Student: A loop tyrosine stands out at this site on the target, an MD-2-related lipid-recognition domain-containing protein from Obtectomera. The binder is a nanobody, and both chains are numbered sequentially, with no antibody scheme.

The target is: MKPLIIFCVLSLASCISSETPAAQCVGQEFDNLQERIQITPCGKSRCKLTKGSVTTVTFKFKPKTVVKSLTNNVYADIAGLPLPFLGVTGSDACPNVKKAEDGSPAPCPLQPDQEYVYTNSFPIEAYYPQVDLRVHWALHDGKRDVICFEVPAVITPGKKKAQLN

The starting binder is: QVQLVESGGGLVQAGASLRLSCAASGSISDDNILIKGWYRQAPGKQRELVAAIYPESGRTNYADSVKGRFTISRDRAKNMVYLQMNSLKPEDTAVYYCNFLTLIGGRYEQSWGQGTQVTVSS

Predicted complex (target, then binder):
């Protein structure tokens, strides 16, 4: 077995996380936030969200208390205008959580002081306006955010124009 | 710059309906408007999105608290945006604001109306 070589592959997720320009949410501090957040694909200064493509998100988090429920709170901030991310915000996050230790499913309730990974994929819809925005994403347990970050992004056109006639 | 004026607010009983109107004036093409929206602010609370429409696609977006009860619509020819509010609840009591987000010459701008009061009594 090659666990030391695979350790470099596992910390490649940390190296890739340094490429995701995640910032703290206002009034909150999460330890090692940039190592915890990975958006694929993404760039050094912003994530380019190409219409017609799929974006994958991966969040590492460690709750401080028992988490009985976990809900996505996701919106775009466009020049100060908050718009909820349709189809994602308000959804149950528990089904997408795995144990960081071995990747096995981790249904709620989640235990304190254990590392978990949330993973999901989302299409970039053709109806999204082509704008600069700041993505706000939190996983909320009904009392507090167990993780929260913001990332600058831009929605870009796809290879085929979306035109309606 | 776009100027927005809301109307149609008032005092109603729970279960009633109201239709809010937002009249837009000024020299701007609808093609430069990225998002048209209704927001509300209750006393002691932050302003929140109620409904939005994306003019290019015609798609709409609603806060969970109003889904199935409220409908945003527009009349492009008259530069009007509407919010049909059915099955009103006391929790819908707020000042309702119309907002347009525009992009002209690489600059994003928000235009807000002065607001219209909606009060729902139990």
């Amino acid at each position: 077995m090659k666990p030391l070589i695979i350790f470099c592959v596992l910390s490649l997720a940390s190296c890739i996380s340094s490429e995701t320009p995640a910032a703290q949410c206002v009034g909150q501090e999460f330890d090692n936030l940039q190592e915890r957040i990975q958006i694929t694909p993404c760039g050094k200064s912003r994530c380019k969200l190409t219409k017609g493509s799929v974006t994958t998100v991966t969040f590492k988090f460690k709750p401080k208390t028992v988490v009985k429920s976990l809900t996505n709170n996701v919106y775009a901030d466009i020049a100060g205008l908050p718009l909820p991310f349709l189809g994602v915000t308000g959804s149950d996050a528990c089904p997408n959580v795995k144990k960081a230790e071995d990747g096995s499913p981790a249904p709620c309730p989640l235990q304190p002081d254990q590392e978990y990974v949330y993973t999901n994929s989302f299409p970039i819809e053709a109806y999204y306006p082509q704008v600069d925005l700041r993505v706000h994403w939190a996983l909320h347990d009904g009392k507090r955010d167990v993780i929260c970050f913001e990332v600058p992004a831009v929605i870009t056109p796809g290879k085929k124009k979306a035109q309606l006639n | 710059q776009v100027q927005l004026v809301e109307s149609g607010g008032g005092l109603v009983q729970a279960g009633a309906s109201l239709r809010l109107s937002c009249a837009a004036s000024g020299s701007i093409s609808d093609d430069n408007i990225l998002i048209k929206g209704w927001y509300r602010q209750a006393p002691g609370k932050q302003r929140e999105l109620v409904a939005a429409i994306y003019p290019e696609s015609g798609r709409t977006n609603y806060a969970d608290s109003v889904k199935g009860r409220f409908t945003i619509s527009r009349d492009r020819a008259k530069n009007m945006v509407y919010l049909q509010m059915n099955s009103l609840k006391p929790e819908d009591t707020a000042v309702y604001y119309c907002n347009f987000l525009t992009l002209i010459g690489g600059r994003y701008e928000q235009s807000w109306g002065q607001g219209t009061q909606v009060t729902v009594s139990s």

Tutor: That tyrosine is the target's Tyr127, and it faces the binder's CDR2 loop. CDR3 and part of the framework cover a greasy stretch of the target from Ile78 to Pro84. All structures and outcomes here are computed, not measured. Each variant is built on the best design so far, the incumbent, and compared with it.

Student: With Arg59Lys, does the binder become less sticky toward the target?

Tutor: No, it is predicted to be about equally sticky. Either side chain at this CDR2 position rests against the target's Tyr127, so arginine's particular tip seems dispensable. The starting design stays.

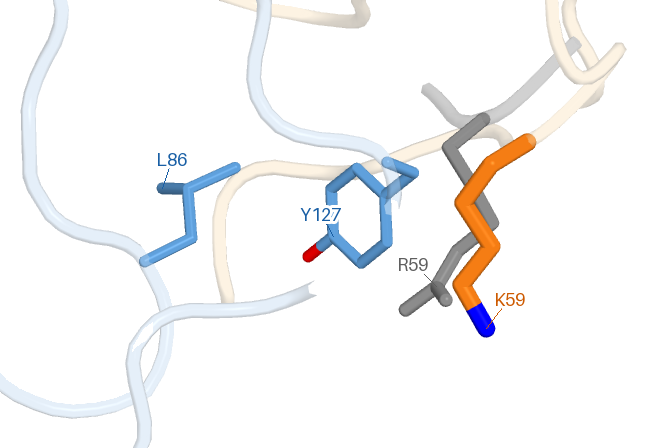
Arg59Lys near the target's Leu86 and Tyr127, with the old side chain gray, the new one orange and target residues blue. Throughout, dashed lines are the polar contacts of just the one model drawn; the discussion ignores those that don't recur across predictions.

Student: Would Asn99Tyr bind any differently from the incumbent?

Tutor: Yes, far more weakly, by prediction. Asn99 in CDR3 only grazes the target's Leu81, and with tyrosine no reliable binding arrangement emerges. Perhaps the ring has no room.

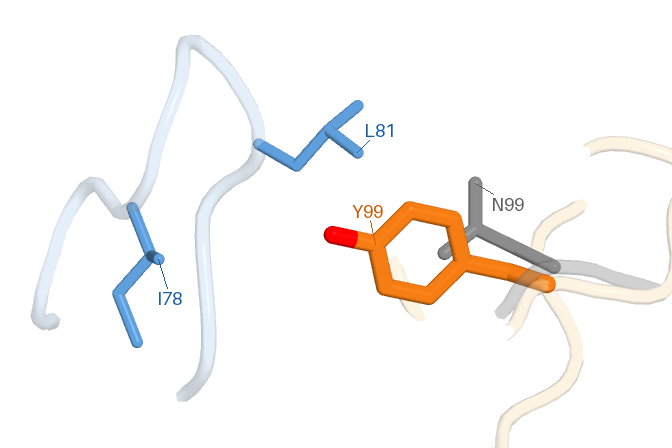
Asn99Tyr beside the target's Ile78 and Leu81.

Student: Would Ser57Asn hurt the binder's grip?

Tutor: Yes, the modelled grip weakens greatly. Ser57 in CDR2 sits against the target's Tyr127, while the variant cannot be placed with confidence. That suggests a snug spot suited to a small residue.

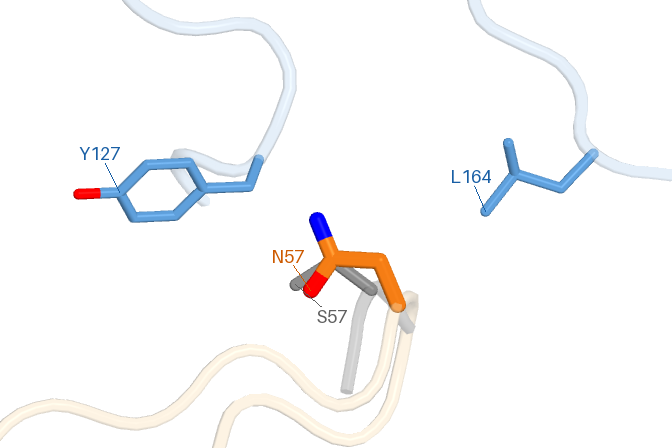
Ser57Asn overlaid on the earlier design's pose, with the target's Tyr127 and Leu164.

Student: Assume Tyr54Leu is introduced. Is binding predicted to drop?

Tutor: Yes, steeply. Tyr54 in CDR2 lies against the target's Tyr127 and Pro129, and leucine leaves the docking uncertain. Flat rings pair well with tyrosine and proline, so greasiness alone may not replace that fit.

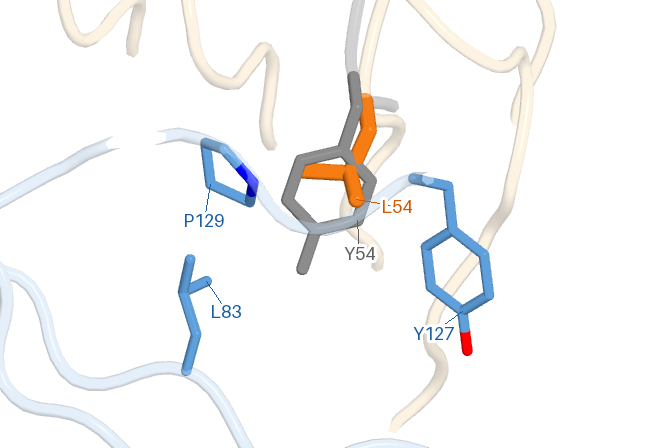
Tyr54Leu with the target's Leu83, Tyr127 and Pro129.

Student: Does Ser57Phe/Arg59Pro weaken or strengthen binding?

Tutor: It weakens predicted binding severely. Both original residues touch the target's Tyr127, and the variant finds no convincing pose. Phenylalanine may crowd the site or proline may distort the backbone, but their effects cannot be separated.

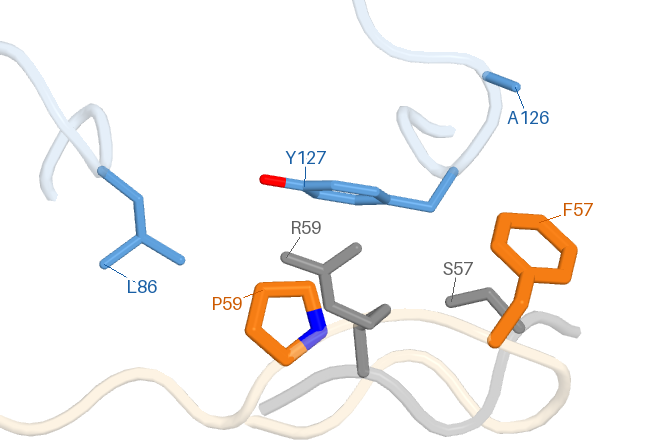
Ser57Phe/Arg59Pro near the target's Leu86, Ala126 and Tyr127.

Student: Would you expect Tyr54Asp to loosen the hold?

Tutor: No, the computed hold is about unchanged. However, the binder docks differently: aspartate gives up the target's Tyr127 and Pro129 and just brushes its Leu81. This does not show that aspartate can do the ring's job, and the incumbent stays.

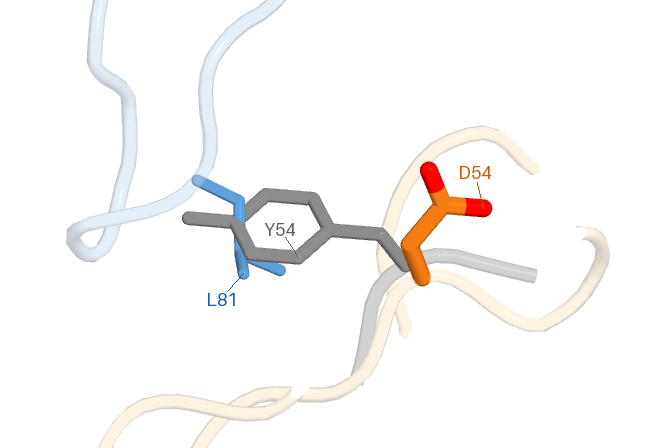
Tyr54Asp near the target's Leu81, with the old binder overlaid on the new pose.

Student: With Ile28Thr/Arg59Tyr, is the binder less sticky?

Tutor: No, it is predicted to be stickier, and this becomes the incumbent. Position 28 in CDR1 makes no lasting target contact before or after. Tyr59 meets the target's Tyr127 as arginine does, and ring against ring may fit better, though neither swap is tested alone.

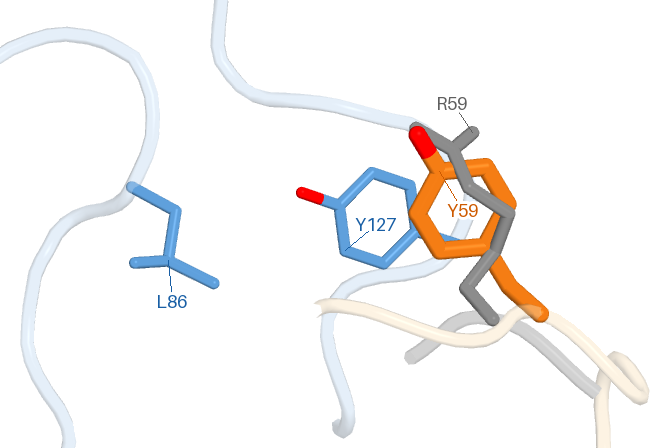
Arg59Tyr beside the target's Leu86 and Tyr127.

Student: Would Leu101Ile bind any differently?

Tutor: Yes, more weakly in the prediction, so leucine stays. Both isomers at this CDR3 position touch the target's Ile78 and Leu81, so the contacts do not explain the loss.

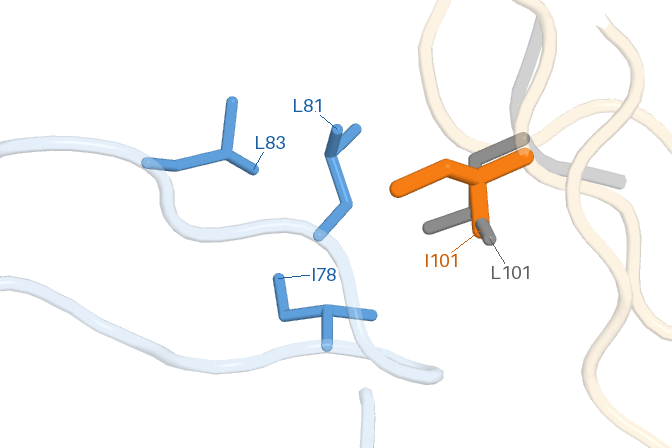
Leu101Ile among the target's Ile78, Leu81 and Leu83.

Student: Would Gln110Asn hurt the grip?

Tutor: No, it improves the predicted grip and is carried forward. Either amide in CDR3 hydrogen-bonds to the backbone of the target's Ala79 and leans on its Leu81. The unchanged contacts offer no explanation, though a shorter side chain may be easier to hold still.

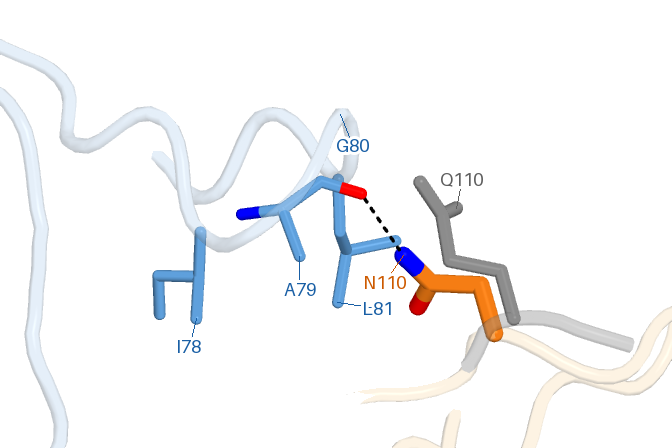
Gln110Asn along the target's Ile78, Ala79, Gly80 and Leu81.

Student: Suppose Ile35Met is introduced. Is binding predicted to drop?

Tutor: Yes, sharply. Ile35 in CDR1 touches the target's Pro129, whereas methionine reaches its Leu83 and the binder shifts. The binder's Tyr108 also loses its contact with the target's Ala79 and its hydrogen bond to the Asp132 side chain. The longer residue seems to nudge the interface out of register.

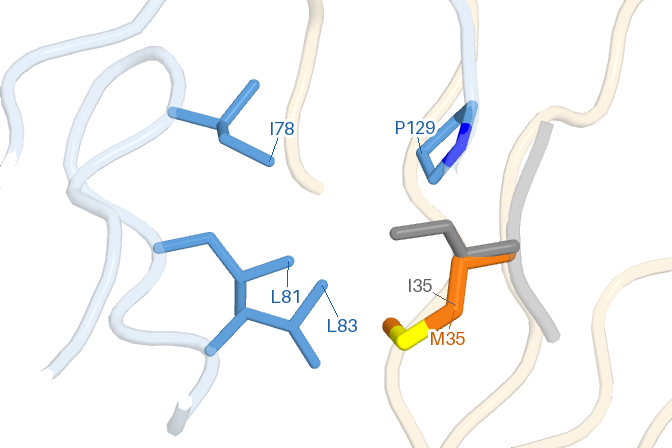
Ile35Met with the target's Ile78, Leu81, Leu83 and Pro129.

Student: Does Asn61Ile weaken or strengthen binding?

Tutor: It strengthens modelled binding and joins the incumbent. This CDR2 position gives up a hydrogen bond to the target's Tyr127 but stays against its Leu86, while the binder's Tyr54 gains contact with the target's Leu83. A nonpolar partner for leucine plausibly outweighs the lost bond.

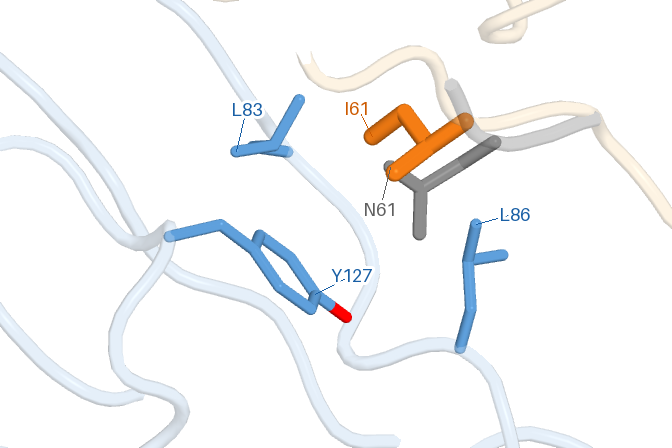
Asn61Ile near the target's Leu83, Leu86 and Tyr127.

Student: Would you expect Tyr54Phe to loosen the hold?

Tutor: No, the expected hold is much the same. Phenylalanine keeps the contacts with the target's Leu83, Tyr127 and Pro129, suggesting that the hydroxyl adds little. The incumbent retains tyrosine.

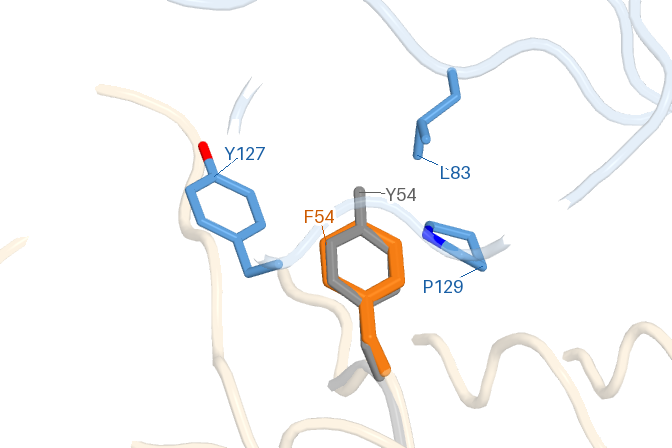
Tyr54Phe with the target's Leu83, Tyr127 and Pro129.

Student: With Ile61Phe/Tyr108Glu, does the binder become less sticky?

Tutor: Yes, far less sticky, by prediction. Position 61 moves from the target's Leu86 to its Leu83 and Pro84. In CDR3, Glu108 keeps the backbone hydrogen bond to the target's Asp132, but replaces the side-chain bond with a meeting of negative charges, and loses tyrosine's packing against Ala79, Val131 and Asp132.

The binder's Tyr54 also lets go of the target's Leu83, and the binder's Asn110 loses a hydrogen bond to the target's Ile78 backbone. Repulsion is a plausible contributor, but either swap could be responsible.

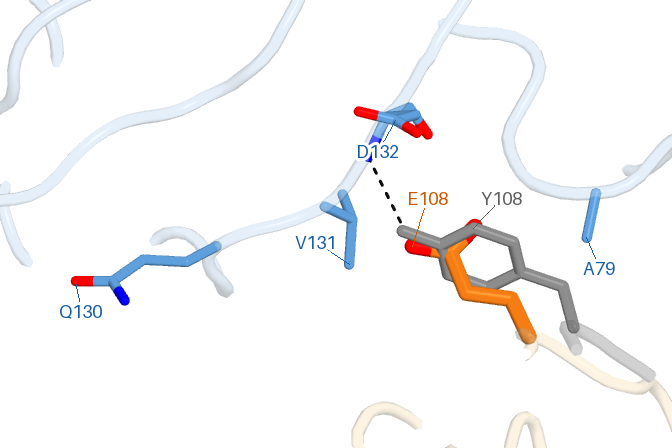
Tyr108Glu beside the target's Ala79, Gln130, Val131 and Asp132.

Student: Would Ser57Glu bind any differently from the incumbent?

Tutor: Yes, it is computed to bind more weakly. Serine nestles against the target's Tyr127, whereas glutamate only skims that residue and Lys51. The binder's Tyr54 loses the target's Leu83 too. As with asparagine, a larger residue seems to fit poorly.

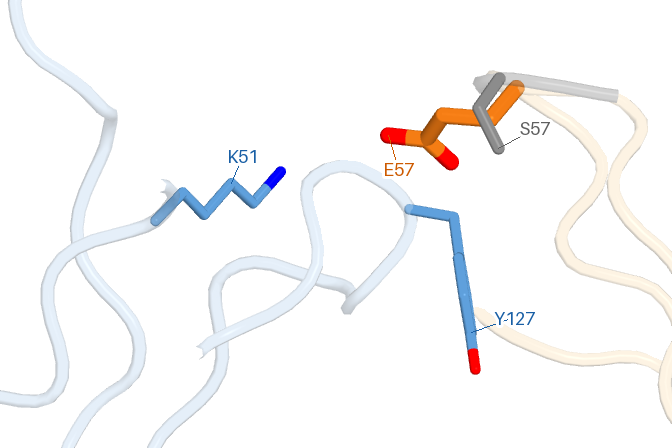
Ser57Glu near the target's Lys51 and Tyr127.

Student: Would Leu101Ile hurt the grip of the present incumbent?

Tutor: Yes, predicted binding weakens again. Leucine here touches the target's Ile78, and isoleucine adds its Ala79 and Leu81, while the binder's Ile35 gains Ile78. But the binder's Tyr39 loses its hydrogen bond to the target's Pro82 backbone, and the binder's Tyr54 and Ile61 part from the target's Leu83 and Leu86, respectively. Local gains apparently come at a cost elsewhere.

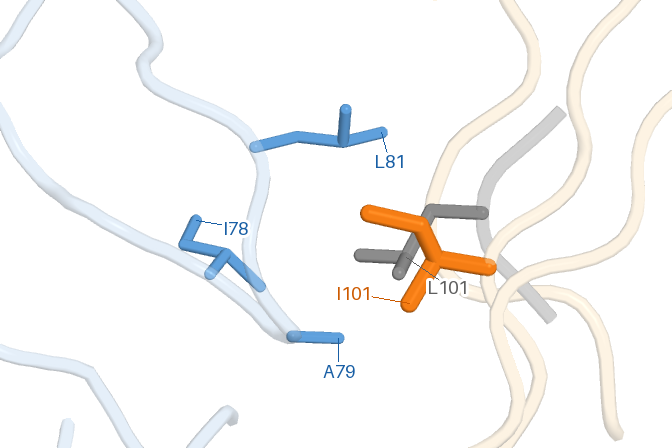
Leu101Ile among the target's Ile78, Ala79 and Leu81.

Student: Assume Glu109Gln is introduced. Is binding predicted to drop?

Tutor: No, it is predicted to stay level. Neither residue at this CDR3 position steadily engages the target, which may be why removing the charge matters little. The swap is not kept.

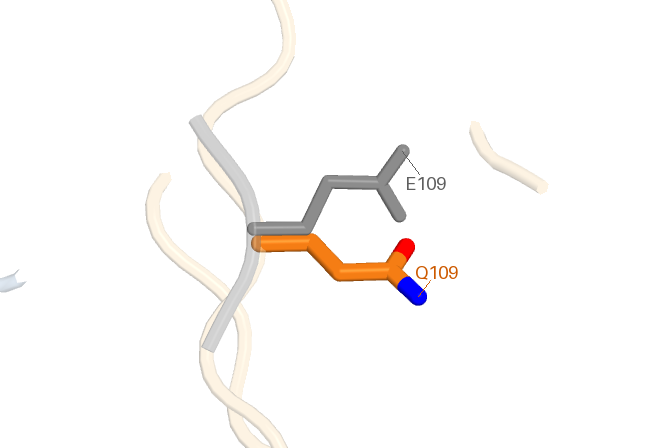
Glu109Gln, with no target residue close enough to draw.

Student: Does Ser29Tyr/Tyr54Phe weaken or strengthen binding?

Tutor: Neither; modelled binding is steady, and the incumbent stays. Position 29 in CDR1 has no persistent target contact either way, and Phe54 preserves the packing with the target's Leu83, Tyr127 and Pro129. The binder's Ile61 also reaches Tyr127, without evident benefit.

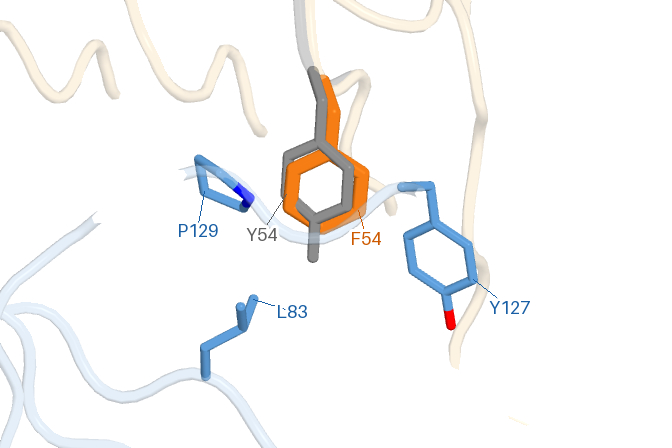
Tyr54Phe beside the target's Leu83, Tyr127 and Pro129.

Student: Would you expect Tyr54His to loosen the hold?

Tutor: Yes, the predicted hold loosens drastically. Tyrosine spans the target's Leu83, Tyr127 and Pro129, while histidine yields no dependable pose. Its smaller, more polar ring probably suits this greasy patch poorly.

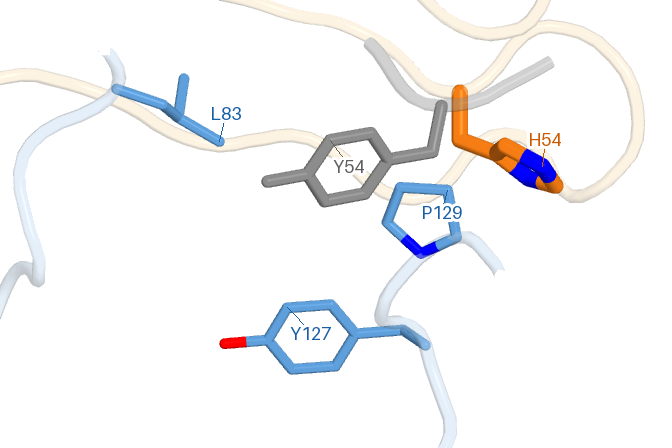
Tyr54His overlaid on the earlier design's pose, with the target's Leu83, Tyr127 and Pro129.

Student: Which design is best overall?

Tutor: The one carrying Ile28Thr/Arg59Tyr/Asn61Ile/Gln110Asn. It is predicted to bind far better than the start, with a confidently modelled interface.

Its sequence is: QVQLVESGGGLVQAGASLRLSCAASGSTSDDNILIKGWYRQAPGKQRELVAAIYPESGYTIYADSVKGRFTISRDRAKNMVYLQMNSLKPEDTAVYYCNFLTLIGGRYENSWGQGTQVTVSS

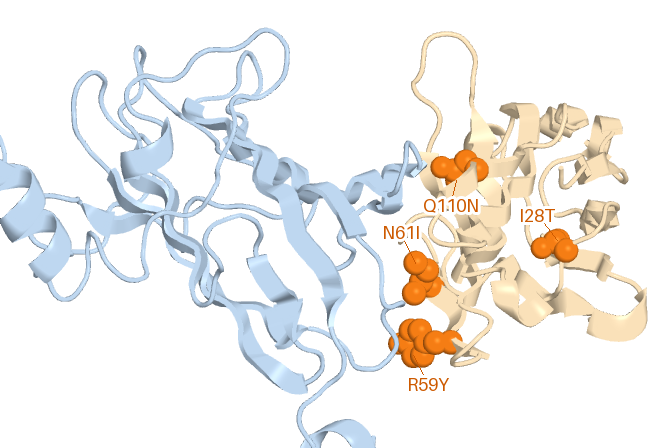
The whole final complex, with the target pale blue, the binder pale orange and side chains that differ from the start as orange spheres.

Student: What does this target want from a binder?

Tutor: The predictions favor closely fitted nonpolar contacts, supported by hydrogen bonds. Around the target's Tyr127 and Pro129, they favor a binder with isoleucine at 35, tyrosine or phenylalanine at 54, and a small serine at 57. Aspartate at 54 keeps pace only in another pose. Tyrosine at 59 is favored too, though its gain is seen only alongside Thr28.

Along the target's stretch from Ile78 to Leu86, they favor isoleucine at binder position 61, leucine at 101, and compact asparagines at 99 and 110, the latter bonding to the target's backbone. The binder's framework residues Tyr39, Leu49 and Trp112 also cover this stretch, and its Leu34 meets the target's Val131, though no variant tests them. The binder's Tyr108 supplies both packing and hydrogen bonds at the target's Asp132.

The predictions argue against bulk at binder positions 57 and 99, leucine or histidine at 54, methionine at 35, isoleucine at 101 and, less certainly, a negative charge facing the target's Asp132.